A phenylalanine on a strand, lying beside a helix that ends in leucine, threonine and methionine, marked the site on this target, an HTH arsR-type domain-containing protein from Spirochaetales. The binder was an antibody Fv.

Target: MSDLNTFFNLASDETRLRLIILLSQEELCVCQLCGILNLSQPKVSKHLAKLRAAEYVKTKQKGKFIFYSLNIKNTIITNMIKDIFLHLKEYPSLKEDNNRLAIKDTFLTMCTCNTNF

Starting design: VH: QVQLVQSGGGVVQPRRSLRLSCAASGFTFSDYIMHWVRQAPGKGLEWVAVISARKDYAYYADSVKGRFTVSRDNSKNTLYLQMNSLRAEDTSVYYCARFYYYVDSESGDLKLDATWGQGTLVTVSS VL: QPVLTQPPSASGSPGQRVTISCSGSSSNAMGSLVNWYQQLPGTAPKLLIYSNDQRASGVPDRFSGSKSGTSASLAISGLQSEDEAVYYCAALDRSLMNGPVFGGGTKLTVL

Every structure and binding outcome here was computed, not measured. Numbering runs sequentially along each chain rather than by an antibody scheme. Binder residues are labelled heavy or light, and unlabelled ones, such as that phenylalanine, F65, are the target's.

## Mutant 1: heavy Y102D, G108S and L110M

In CDR-H3, heavy L110 lay against F65, L108 and T109, while heavy Y102 grazed L108 and heavy G108 grazed G63 through F65. The triple mutant was predicted to bind far more weakly than the starting design. Heavy S108 gained a backbone hydrogen bond with K64, but heavy M110 held only F65. Lost packing may have hurt, as may the new aspartate.

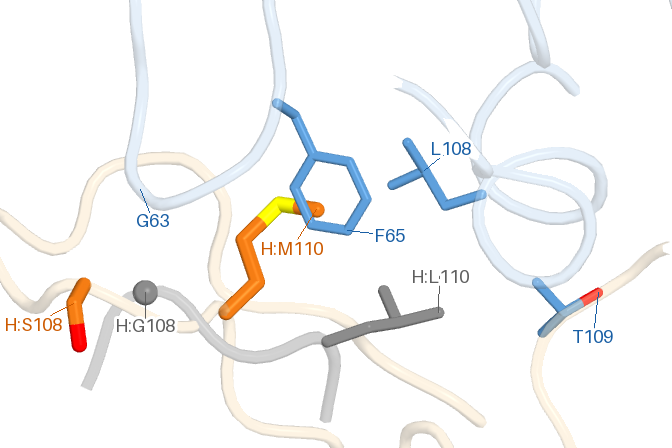
Heavy L110M and G108S near G63, F65, L108 and T109, with old side chains gray, new ones orange and target residues blue. Each close-up shows one of several predicted models, with close polar atoms joined by dashes; some don't hold up in repeat predictions, and the text doesn't count them.

## Mutant 2: light G31N

Light G31, in CDR-L1, brushed T109 and M110. Benchmarked against the running best, still the starting design, the mutant ranked about equally for predicted binding. Asparagine only skimmed the same pair, apparently adding little.

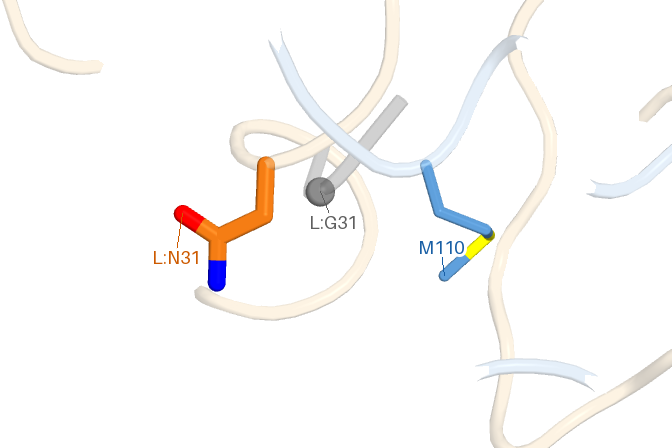
Light G31N beside M110.

## Mutant 3: heavy V103W and G108Q

Heavy V103, in CDR-H3, rested on F65 and L108, while heavy G108 made only glancing contacts. The model said these mutations greatly weakened the interface. Tryptophan reached K62, G63 and F65 but left L108, and glutamine merely grazed G63. The indole may have been too large for valine's place.

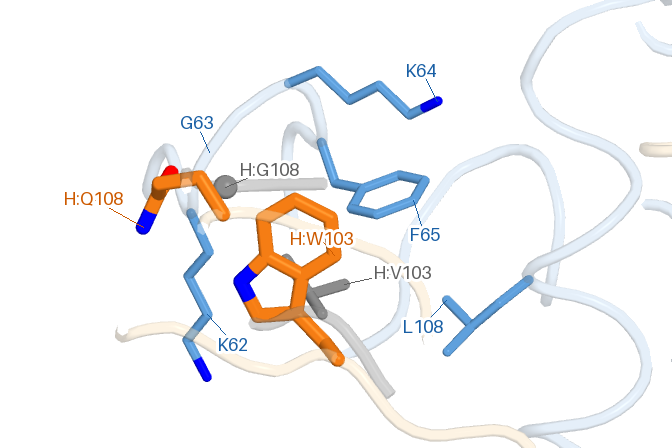
Heavy V103W and G108Q near K62, G63, K64, F65 and L108.

## Mutant 4: light N98Y

Light N98, in CDR-L3, hydrogen-bonded to R100. Once it became tyrosine, the predicted interaction was about as strong as before. Tyrosine bonded to E96 and R100 and leaned on I103, but light L92 lost F107, possibly offsetting those gains.

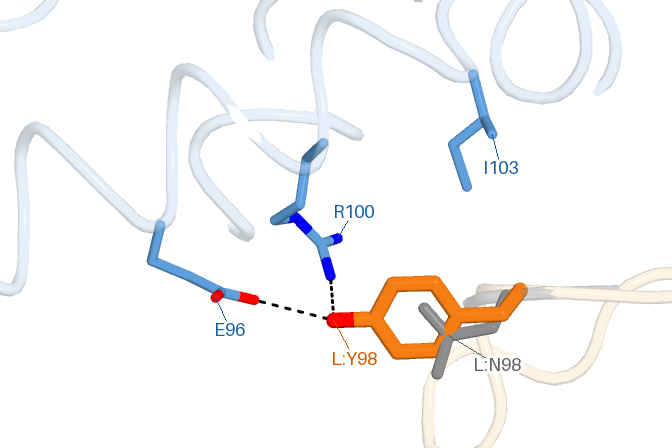
Light N98Y with E96, R100 and I103.

## Mutant 5: light L33I and R94K

Light L33, in CDR-L1, packed against T109 and shared a backbone hydrogen bond with it; light R94, in CDR-L3, lay on M110. Computationally, the mutant bound unfavorably compared with the running best. Isoleucine kept the packing without the bond, and lysine found no lasting partner. Either loss could have mattered.

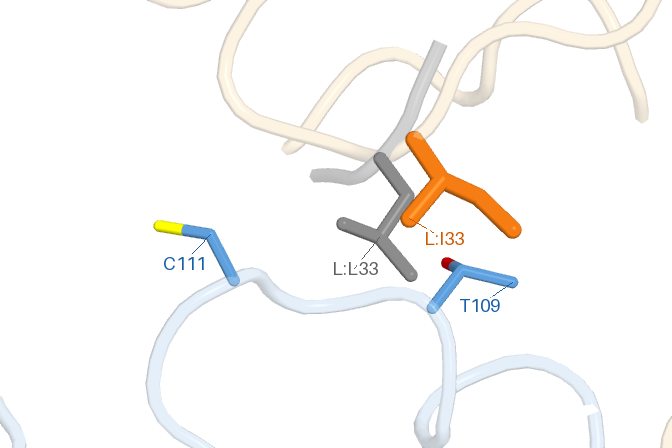
Light L33I near T109 and C111.

## Mutant 6: heavy L110Y and light R94Y

Heavy L110 bridged F65, L108 and T109, and light R94 touched M110. With tyrosine at both, the binder was expected to bind less readily. Each ring kept its predecessor's partners, while light M97 lost G35 and light N98 gained I103. These contacts did not clearly explain the decline.

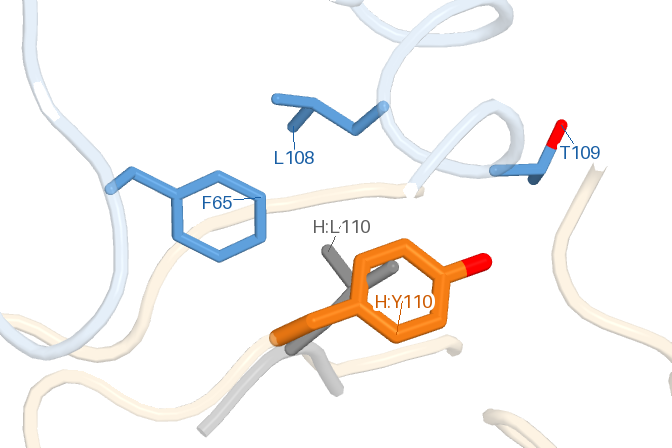
Heavy L110Y with F65, L108 and T109.

## Mutant 7: heavy V103I and light N28D

Heavy V103 sat on F65 and L108; light N28, in CDR-L1, had no stable target contact. This mutant was the stronger predicted binder and became the running best. Isoleucine kept both partners and added F67, while light D28 stayed unengaged. The extra carbon probably filled hydrophobic space, though neither mutation was tested alone.

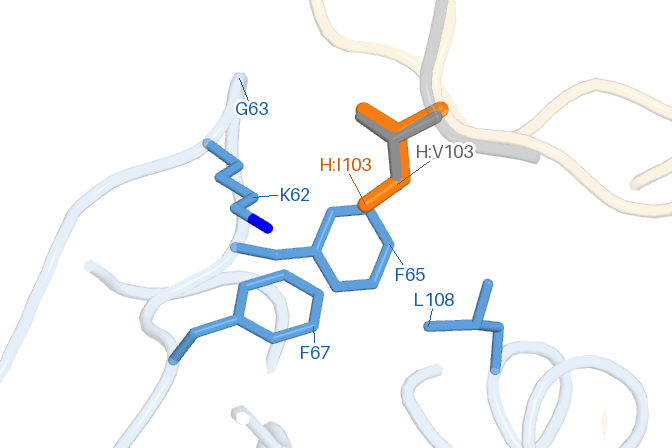
Heavy V103I among K62, G63, F65, F67 and L108.

## Mutant 8: heavy S52D, heavy L110T and light L33P

Heavy S52, in CDR-H2, grazed A102, heavy L110 held its three partners, and light L33 touched T112 and bonded to T109. Against the running best, the mutant ranked far lower for predicted binding. Aspartate packed against A102, and threonine hydrogen-bonded to L108's backbone but abandoned F65 and T109. Proline, which lacks an amide hydrogen, lost the T109 bond. These losses plausibly compounded.

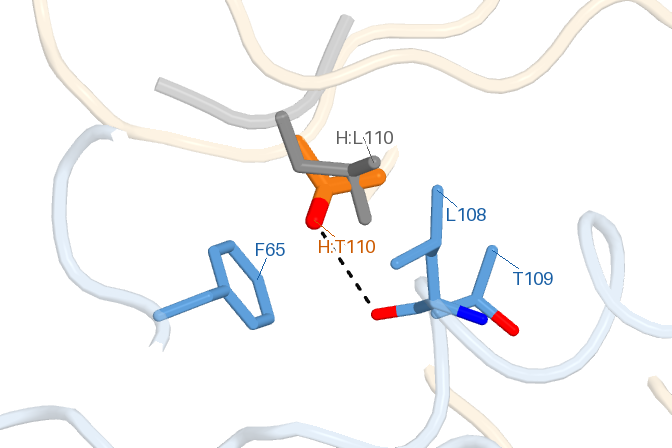
Heavy L110T with F65, L108 and T109.

## Mutant 9: heavy G108D

In the running best, heavy G108 now shared a backbone hydrogen bond with K64. The model said aspartate here weakened the interface. It settled against K62 and G63, while both that bond and the salt bridge from heavy D109 to K64 disappeared. Although an acid might seem suited to nearby lysines, it likely displaced the loop.

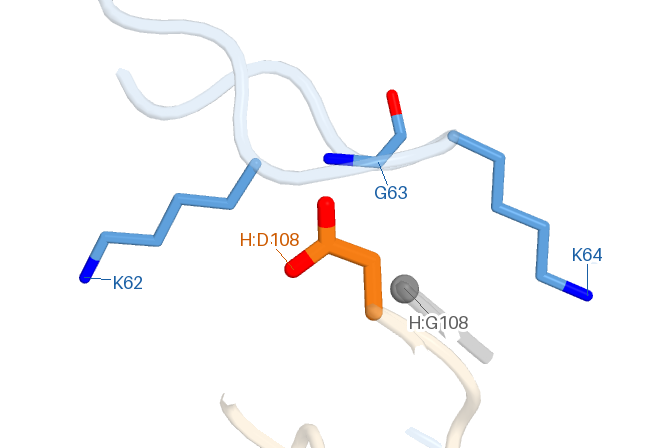
Heavy G108D near K62, G63 and K64.

## Mutant 10: light N98P

By now, light N98 only brushed R100. Once it became proline, the predicted interaction was strengthened, and the mutation was carried forward. Proline packed against the target's I103. Tyrosine had done so without benefit, so proline's compact shape or stiffening of the loop may have made the difference.

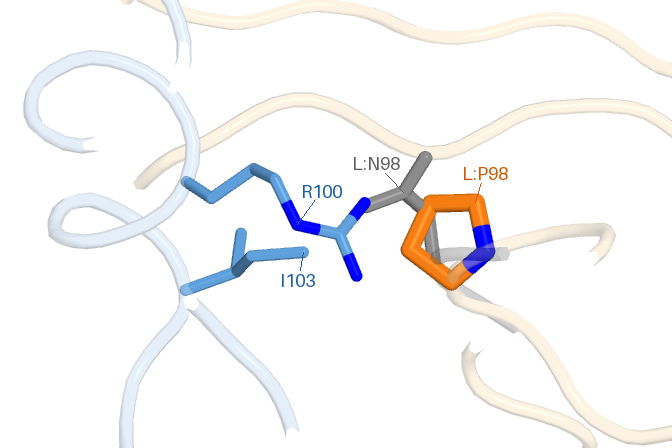
Light N98P beside R100 and I103.

## Mutant 11: heavy E106S, heavy S107T and light G31V

In CDR-H3, heavy E106 had no regular partner and heavy S107 grazed K64; light G31 shared a backbone hydrogen bond with C111. Computationally, the mutant bound more favorably and became the running best. Valine traded that bond for packing on M110, which light R94 released, while the two heavy positions touched nothing new. Hydrophobic contact with methionine was a plausible, but not isolated, cause.

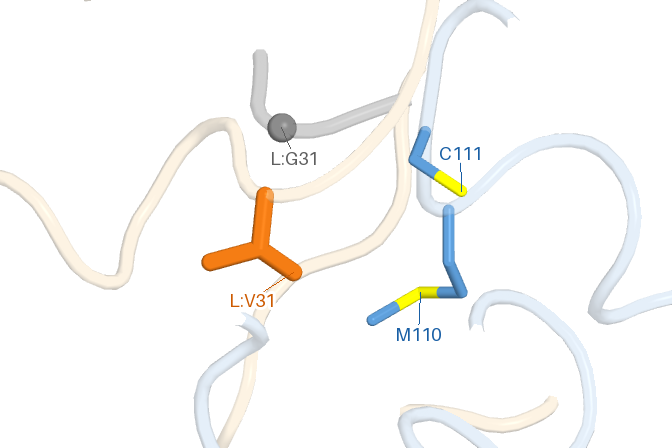
Light G31V with M110 and C111.

## Mutant 12: light S32T

Light S32, in CDR-L1, rested on T109. With threonine there, the binder was predicted to bind less readily. Threonine added M110, but light V31 and light L92 both lost it, suggesting that the extra methyl crowded out better partners.

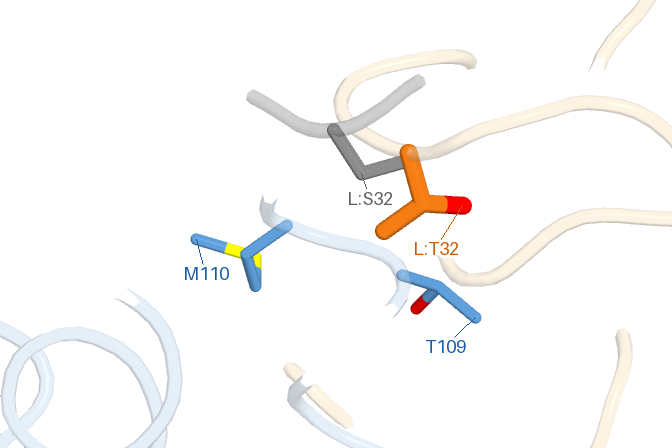
Light S32T beside T109 and M110.

## Mutant 13: heavy Y101N, heavy D109N and light L33F

In CDR-H3, heavy Y101 covered T106 and T109, and heavy D109 formed the K64 salt bridge. Light L33 touched T109, C111 and T112. The mutant was predicted to be neither clearly stronger nor weaker, and was not kept. Heavy N101 made only faint contacts, but heavy N109 hydrogen-bonded to K64 and light F33 retained the T109 backbone bond, which perhaps sufficed.

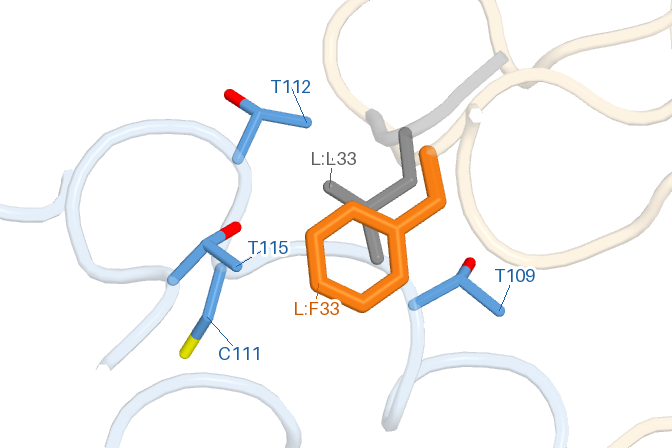
Light L33F near T109, C111, T112 and T115.

## Mutant 14: heavy Y57R

Heavy Y57, in CDR-H2, lay across the target's N99, R100 and I103. The mutant ranked about level for predicted binding, leaving the running best in place. Arginine packed against N99 and A102, suggesting that this partly polar helix face accepted either long side chain.

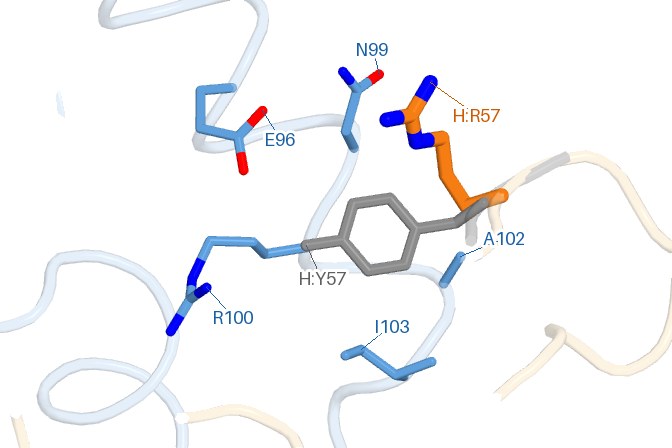
Heavy Y57R with E96, N99, R100, A102 and I103.

## Mutant 15: light L33D

Light L33 packed against T109, C111 and T112 and made the T109 backbone bond. With aspartate substituted, predicted binding was roughly preserved, and the running best stood. Aspartate lost the packing yet kept the bond, implying that the main chain mattered most here.

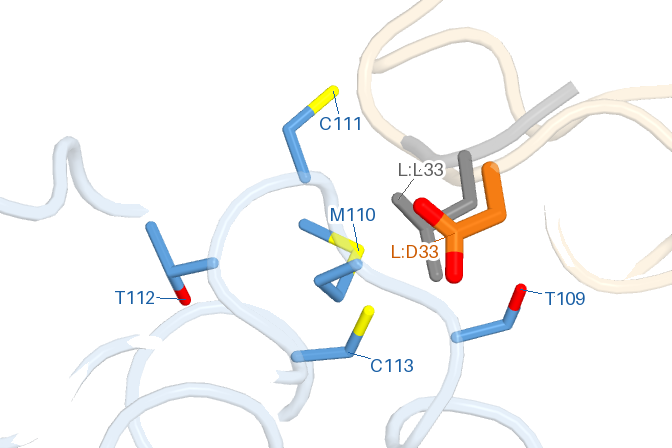
Light L33D near T109, M110, C111, T112 and C113.

## Mutant 16: heavy I103Y

Heavy I103 nestled among F65, F67 and L108. Computationally, the tyrosine mutant bound less favorably than the running best. Its ring retained only F65. Like tryptophan earlier, it was probably too bulky to sit between strand and helix.

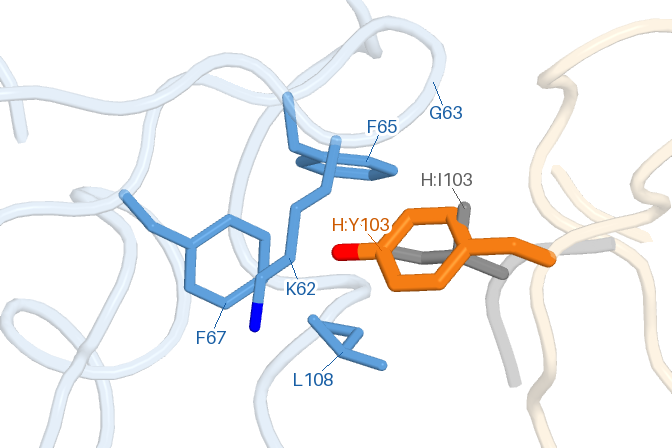
Heavy I103Y among K62, G63, F65, F67 and L108.

## Mutant 17: heavy D109A and L110D

Heavy D109 paired with K64, and heavy L110 covered F65, L108 and T109. With both mutated, the binder was predicted to bind far less readily. It could not be placed reliably, so its new contacts were unknown. Removing a salt bridge while putting charge against a hydrophobic patch was a likely cause.

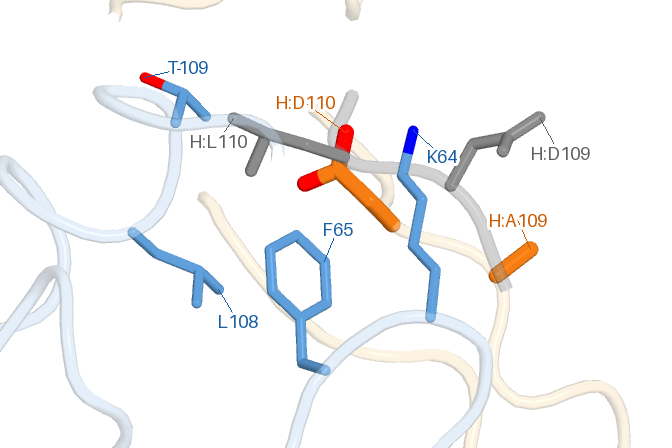
Heavy L110D and D109A with K64, F65, L108 and T109.

## The final design and what the target favored

Mutant 11 was the overall best, with far better predicted binding than the start. It carried heavy V103I, E106S and S107T, and light N28D, G31V and N98P.

Final design: VH: QVQLVQSGGGVVQPRRSLRLSCAASGFTFSDYIMHWVRQAPGKGLEWVAVISARKDYAYYADSVKGRFTVSRDNSKNTLYLQMNSLRAEDTSVYYCARFYYYIDSSTGDLKLDATWGQGTLVTVSS VL: QPVLTQPPSASGSPGQRVTISCSGSSSDAMVSLVNWYQQLPGTAPKLLIYSNDQRASGVPDRFSGSKSGTSASLAISGLQSEDEAVYYCAALDRSLMPGPVFGGGTKLTVL

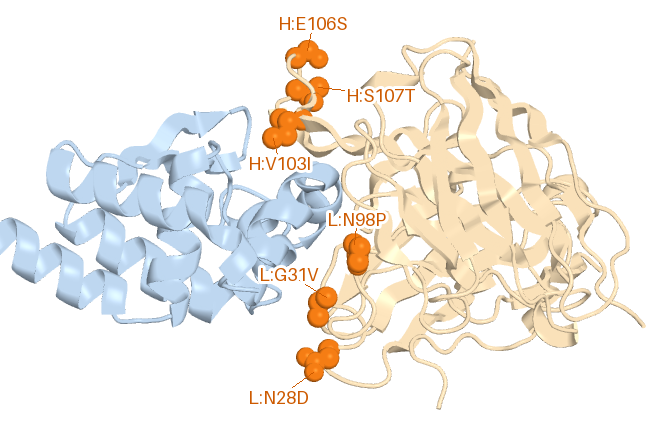
The final complex, with the target pale blue, the binder pale orange and side chains differing from the start as orange spheres.

The predictions favored medium-sized aliphatic side chains on the patch formed by F65, F67 and L108: isoleucine at heavy 103 and leucine at heavy 110. Beside them, glycine at heavy 108 and aspartate at heavy 109 held K64. On the light chain, they favored proline at 98 against the target's I103 and F107, a small serine at 32, and probably valine at 31 against M110. Light 33 accepted very different side chains when its T109 backbone bond survived, and heavy 57 accepted tyrosine or arginine.

The predictions argued against aromatics at heavy 103, aspartate at heavy 108 and threonine at light 32. Replacing heavy L110, or putting isoleucine or proline at light 33, also accompanied weaker predicted binding, although those changes were only tried alongside other mutations.